Side-chain replacements in a minibinder against a Comamonadaceae helix-turn-helix transcriptional regulator

The starting design is a 73-residue, three-helix minibinder that lies against a largely helical surface of its target, a helix-turn-helix transcriptional regulator from Comamonadaceae. All structures and binding effects described here are predicted by computation, not measured in a laboratory.

Target sequence: MKDVSEQQLAKAVGAAISKARVQCGLTQDQAAEALEIGPEAISRMERGVVVPSLARLVEFAELFKCPVETFFNKATGLTDDNANAIAQHLNKLSRADRQFVLELVEKTCEHLARK

Starting design: SNEAARLIIEEIRKIEESDDIEDIKKLRILALLFFVLFSLLRSPGVDPEERRQIERLLVRAFEIQREVFRRMQ

Modelled complex:
């Protein structure tokens, strides 16, 4: 049985995919054809029934001409302003500052992997 | 200065202090990590070694996400 909160997070990613698809002017059938998958697969991912793989998310981003990271904004709980601020600062980092962020990510992953 | 790091740490803290159950907090933090890693992957000036490092961390984050989902089911 899935937790209501889990369904909300999966649905947030799916809703972002749906919004990006509609904004670029594609129907589910057109997106399914472009990606060579069934229209039911698109529908399930957009409704949050199936969590897309990393590769699939990249394909969606390329097809819909949007940054792949935007699919995660609502799932994080970030406001649009905070998401934009973080992205802007990330794009300006020196190599040393990027390495600091990557180390932070790595340590966070190690923490999350426990239990 | 590393304002991005400060903002990321602050967002992690907000998630950790929320009323969500532990696995949901993990999924929210993972979503933030995906956002950060994909943003960095598109950043100008990222060299091939950094790109490989980012890709390895993306794979790792997806592994953790799958394990969290497995436990929740």
């Amino acid at each position: 049985m899935k937790d209501v909160s889990e369904q909300q997070l999966a649905k947030a990613v799916g809703a972002a995919i749906s919004k990006a698809r509609v904004q670029c002017g594609l129907t589910q059938d057109q997106a399914a054809e472009a990606l060579e998958i069934g229209p039911e697969a698109i529908s399930r991912m957009e409704r949050g029934v199936v969590v897309p793989s990393l590769a699939r998310l990249v394909e969606f981003a390329e097809l819909f001409k949007c940054p792949v990271e935007t699919f995660f904004n609502k799932a994080t709980g970030l406001t649009d302003d905070n998401a934009n601020a973080i992205a802007q600062h990330l794009n300006k980092l020196s190599r040393a500052d990027r390495q600091f962020v990557l180390e932070l990510v790595e340590k966070t992953c190690e923490h999350l992997a426990r239990k | 200065s590393n304002e991005a790091a400060r903002l990321i740490i602050e967002e992690i803290r907000k998630i950790e202090e929320s009323d969500d159950i532990e696995d949901i907090k993990k999924l929210r933090i993972l979503a933030l990590l995906f956002f950060v890693l994909f943003s960095l992957l598109r950043s100008p000036g990222v060299d091939p070694e950094e790109r490989r490092q980012i890709e390895r961390l993306l794979v790792r984050a997806f592994e953790i996400q799958r394990e969290v989902f497995r436990r929740m089911q």

Binder helix 2 supplies most of the hydrophobic contact, reaching target Phe72, Leu90, Val105 and Leu112. Helix 1 rests on target Ile86, His89 and Leu104, while helix 3 meets target Leu54, Leu102 and Cys109. Salt bridges join binder Arg42 to target Glu69, and binder Asp47 and Glu50 to target Arg95. Each variant carries replacements in the binder and is compared with the working design, the best obtained up to that point.

(1) p.Ser43Ala leaves predicted binding about the same. In the loop after helix 2, serine hydrogen-bonds to target Asn91. Alanine keeps the contact without the bond, so the hydroxyl appears dispensable. Ser43 stays.

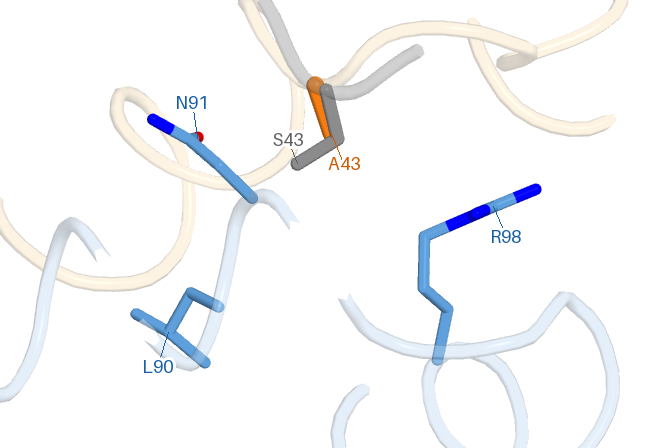
p.Ser43Ala beside target Leu90, Asn91 and Arg98, with the old side chain gray, the new one orange and target residues blue. Dashes in these pictures mark polar contacts in a single prediction; the text goes by what most predictions agree on, which may be fewer bonds.

(2) p.Ile15Ala has a neutral predicted effect. Neither side chain holds a steady target contact from this helix 1 position. Small gains elsewhere, including binder Phe35 against target Leu78, bring no net benefit, and the starting design is retained.

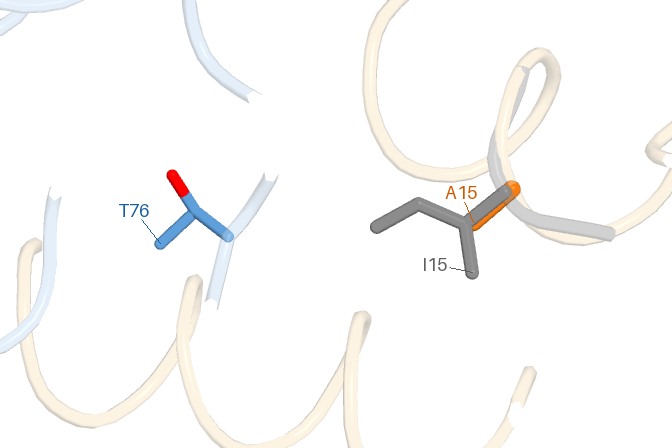
p.Ile15Ala, shown with target Thr76.

(3) With p.Glu3Gln, predicted affinity is essentially unchanged. Glutamate, early in helix 1, only grazes target His89, whereas uncharged glutamine rests against it. This peripheral contact seems to count for little, and the replacement is not kept.

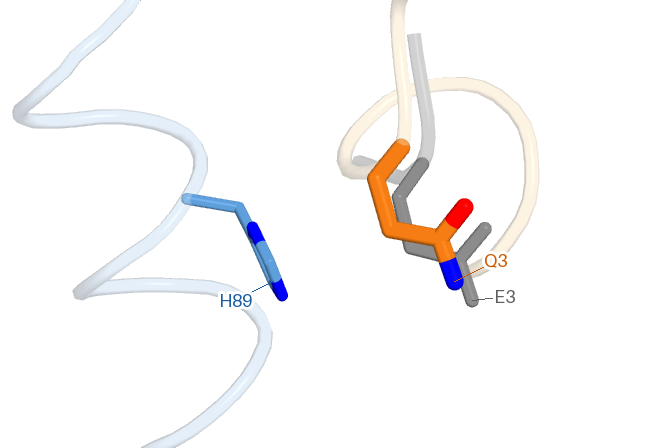
p.Glu3Gln next to target His89.

(4) p.Glu3Ile/p.Ala31Phe/p.Phe69Ile is predicted to strengthen binding. Ala31, in helix 2, touches target Ala75 and Thr76; phenylalanine reaches into a hydrophobic pocket formed by target Leu9, Val13, Val51, Leu57, Phe72 and Ala75. Binder Ile3 has no steady contact, and Ile69 in helix 3 trades a glancing contact with target Glu6 for equally faint ones around Pro52. Filling the pocket is the likeliest explanation, although no replacement is tested alone. All three enter the working design.

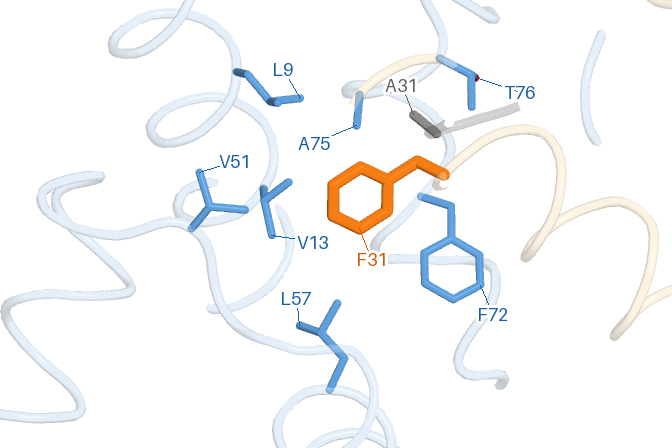
p.Ala31Phe among target Leu9, Val13, Val51, Leu57, Phe72, Ala75 and Thr76.

(5) For p.Ile24Asn/p.Phe34Ile/p.Ile64Met, predicted binding is weaker. In helix 2, Asn24 exchanges isoleucine's packing against target Ser5, Glu6 and Leu9 for a hydrogen bond to Ser5, and Ile34 keeps target Phe72 but loses Leu54. Met64, in helix 3, retains target Cys109, Leu112 and Ala113, while binder Lys26 loses its hold on target Leu112. Reduced nonpolar packing may be responsible, but the cost cannot be assigned to any one replacement. The variant is discarded.

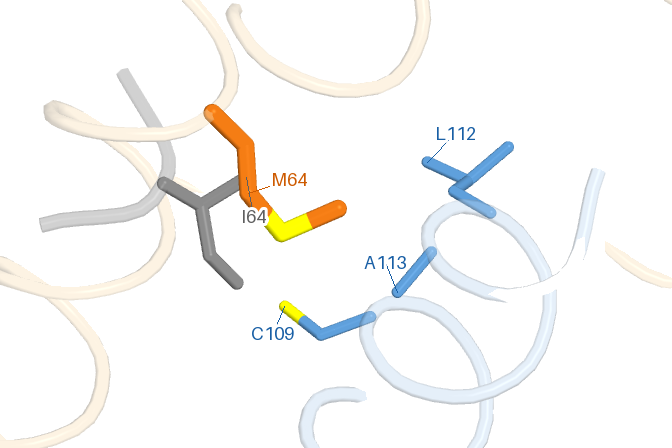
p.Ile64Met against target Cys109, Leu112 and Ala113.

(6) Predicted affinity increases with p.Phe62Glu. Phenylalanine in helix 3 lies against target Leu54 and Ala55. Glutamate keeps the Leu54 contact and hydrogen-bonds to the Ala55 backbone, and binder Arg28 gains a bond to the backbone of target Ala75. A site with accessible backbone plausibly suits a slender polar side chain better than an aromatic ring. Glu62 is carried forward.

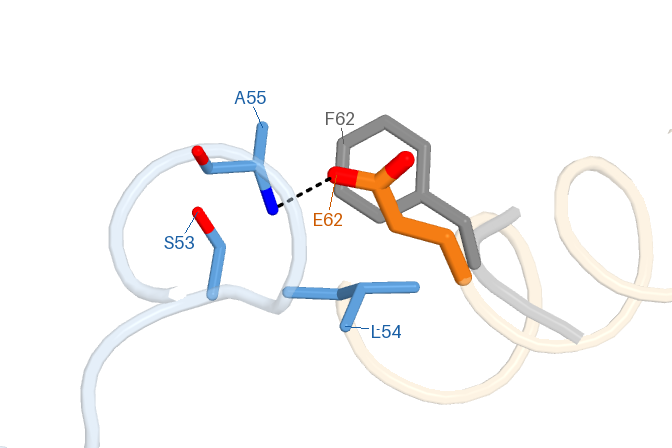
p.Phe62Glu beside target Ser53, Leu54 and Ala55.

(7) p.Gln53Arg ranks level with the working design. At this helix 3 position, arginine preserves glutamine's hydrogen bond to target Gln99 and its packing on Leu102, and adds a salt bridge to Glu106. Binder Gly45 loses its backbone bond to target Arg98, which may offset the gain. Gln53 remains.

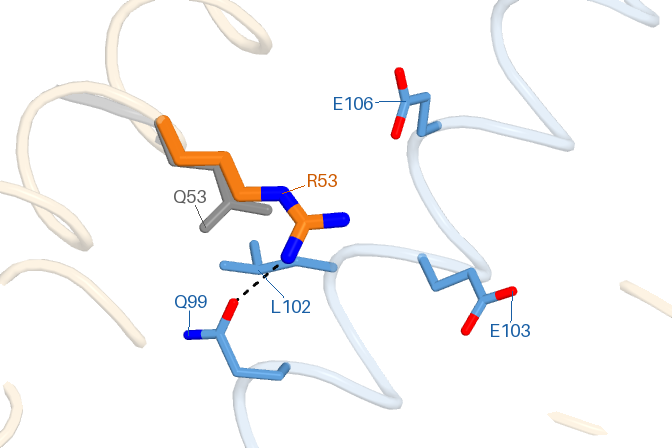
p.Gln53Arg with target Gln99, Leu102, Glu103 and Glu106.

(8) No appreciable change in binding is predicted for p.Glu11Gln. Neither residue engages the target steadily from helix 1 in this comparison, so removing the charge probably matters little. Glu11 is retained.

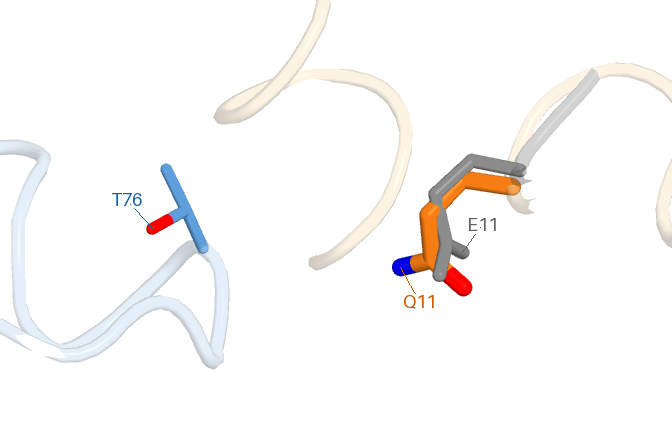
p.Glu11Gln, shown with target Thr76.

(9) The predicted effect of p.Phe35Tyr is neutral. Both rings, in the middle of helix 2, contact target Glu69, Phe72 and Ala83. Tyrosine adds a hydrogen bond to the Ala83 backbone and reaches Ala87, but gives up Leu78 and Ile86. The exchange appears even, and Phe35 stays.

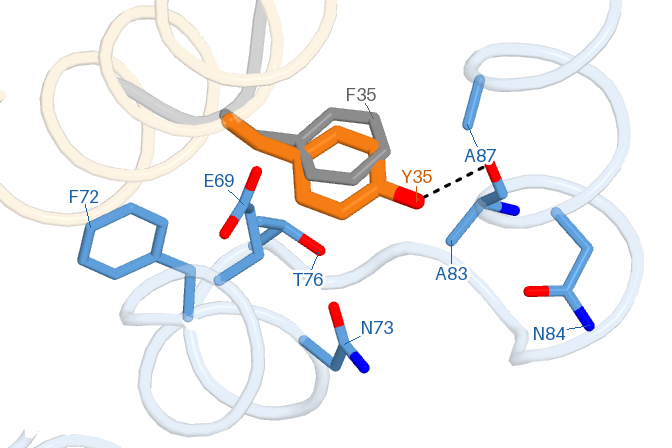
p.Phe35Tyr amid target Glu69, Phe72, Ala83 and Ala87.

(10) p.Gln53Trp ranks neither better nor worse. Tryptophan lies across target Gln99, Leu102 and Glu103, without glutamine's hydrogen bond to Gln99. The position evidently tolerates quite different side chains, all of which cover Leu102. The working design is unchanged.

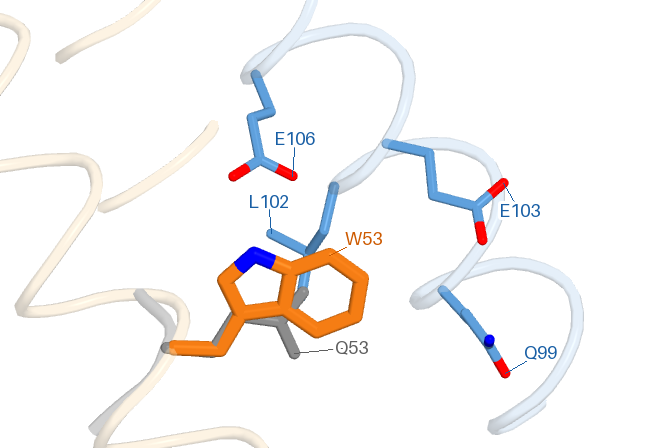
p.Gln53Trp over target Gln99, Leu102, Glu103 and Glu106.

(11) Predicted binding is stronger with p.Ile21Ser. In the loop between helices 1 and 2, isoleucine brushes target His111 and Leu112, and serine only skims target Asp3, so local contacts do not explain the result. Binder Asn2 gains a hydrogen bond to the backbone of target Asp97 and binder Ala4 reaches target Leu90, while binder Ile12 and Ile15 lose their contacts with target Leu104, Thr108 and His111. The small polar residue may let helix 1 settle differently. Ser21 joins the working design.

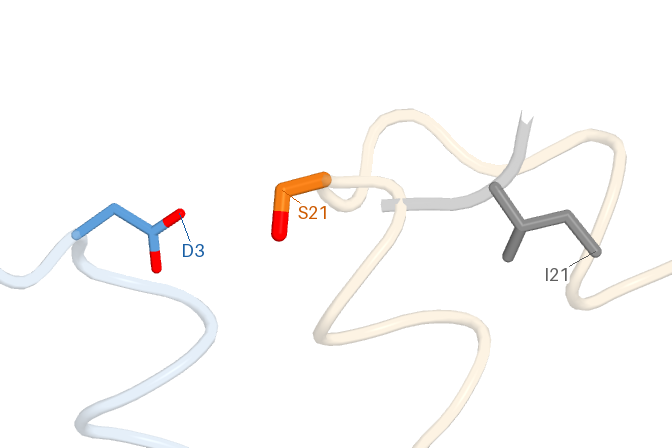
p.Ile21Ser near target Asp3, with the old binder laid onto the new pose.

(12) p.Glu62Gln makes little difference to predicted affinity. Glutamine still packs against target Leu54 but lacks the bond to the Ala55 backbone. This suggests that neither that bond nor the negative charge is essential. Glu62 is kept.

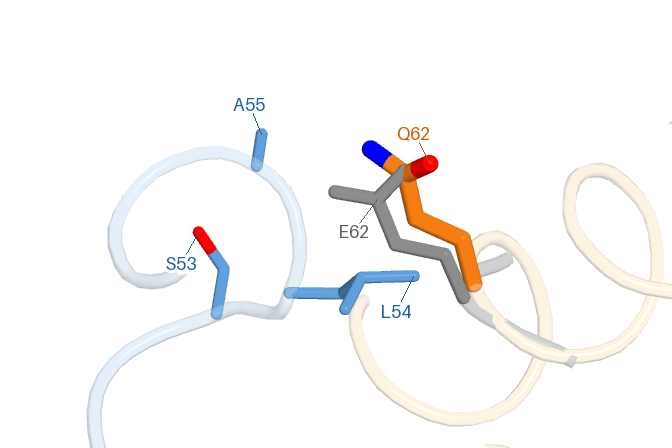
p.Glu62Gln beside target Ser53, Leu54 and Ala55.

(13) p.Gln53Arg, now in the design containing Ser21, again has a neutral predicted effect. Arginine keeps target Gln99 and Leu102 and forms salt bridges with both Glu103 and Glu106. Such pairs may barely repay the cost of displacing water from the charges. The replacement is not adopted.

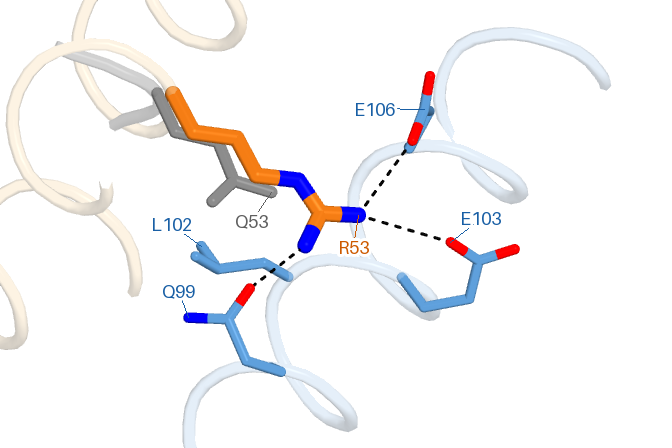
p.Gln53Arg facing target Gln99, Leu102, Glu103 and Glu106.

(14) Repeating p.Ser43Ala on the current working design leaves predicted binding much as it is. Serine and alanine now make only marginal contact with target Leu90 and Asn91. New contacts from binder Glu22 and Lys26 to target Lys115 yield no evident advantage, and Ser43 remains.

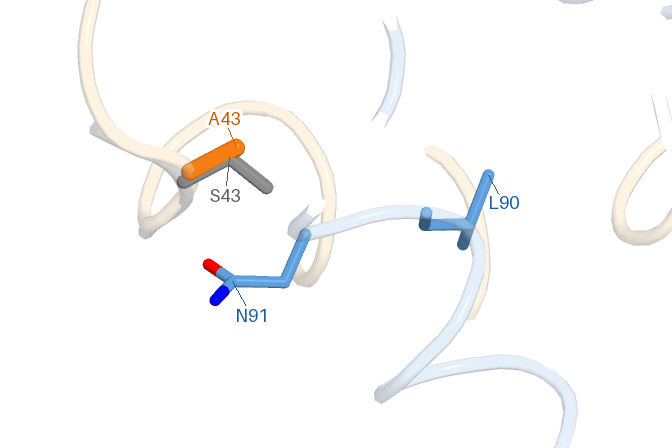
p.Ser43Ala near target Leu90 and Asn91.

(15) With p.Asp47Tyr, predicted affinity holds steady. The loop aspartate forms a salt bridge with target Arg95, whereas tyrosine rests against that arginine, and binder Glu50 ceases to pack on it. Aromatic contact may compensate for the lost charge pair. Asp47 is retained.

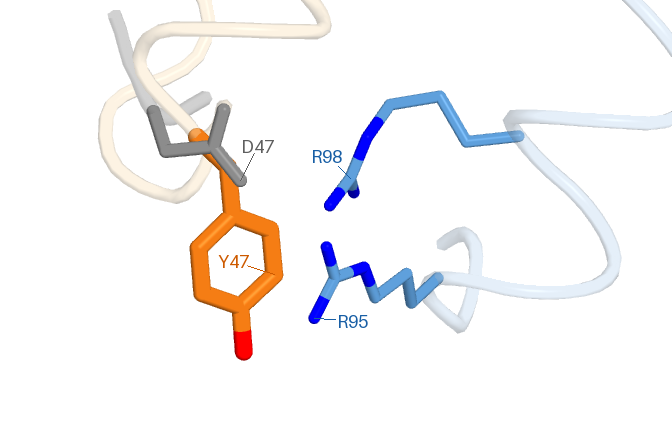
p.Asp47Tyr with target Arg95 and Arg98.

(16) p.Glu62Phe is predicted to weaken binding. The restored ring packs against target Leu54 and Ala55, and the backbone hydrogen bond disappears. Because glutamine lacks that bond without penalty, the ring's bulk or hydrophobicity is the more likely cause. Glu62 stays.

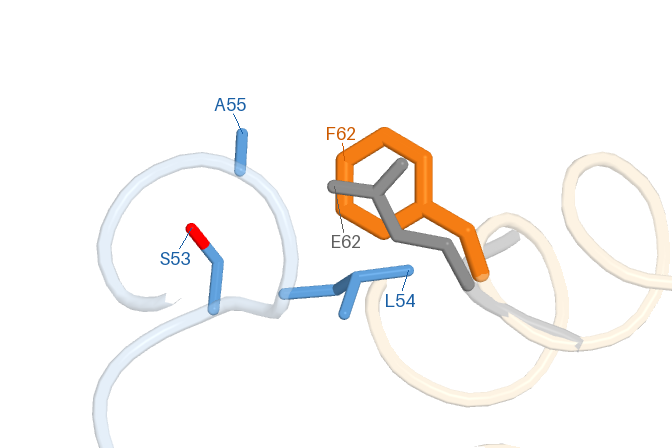
p.Glu62Phe beside target Ser53, Leu54 and Ala55.

The best design overall is variant 11, which carries p.Glu3Ile/p.Ile21Ser/p.Ala31Phe/p.Phe62Glu/p.Phe69Ile. It ranks far better than the starting design, and its interface is predicted with confidence.

Final design: SNIAARLIIEEIRKIEESDDSEDIKKLRILFLLFFVLFSLLRSPGVDPEERRQIERLLVRAEEIQREVIRRMQ

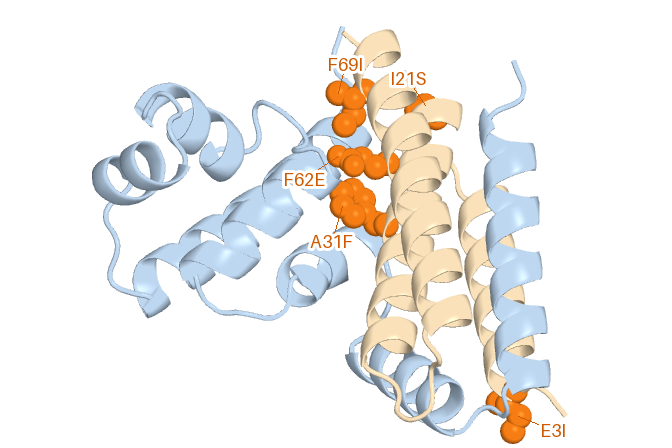
The whole final complex, with the target pale blue, the binder pale orange and side chains that differ from the start as orange spheres.

For this target, the predictions favor a hydrophobic helix 2. Binder Phe31, Phe34, Phe35 and Phe38 cover the region around target Phe72, with Phe31 probably rewarded for filling the pocket beside target Leu9 and Val13. Aliphatic residues at binder positions 29, 30, 33, 37, 40, 57 and 64 line the target helix from Leu102 to Leu112, although most are not varied here. Binder position 62 prefers glutamate or glutamine, and position 21 does better with serine than isoleucine.

Binder acids face target Arg95 and Arg98, and binder Arg42 pairs with target Glu69, but added salt bridges at position 53 bring no predicted gain. Positions 43, 47 and 53 tolerate the replacements tried. The predictions argue against phenylalanine at position 62, and against the combination of Asn24, Ile34 and Met64, which gives up hydrophobic contact along helix 2.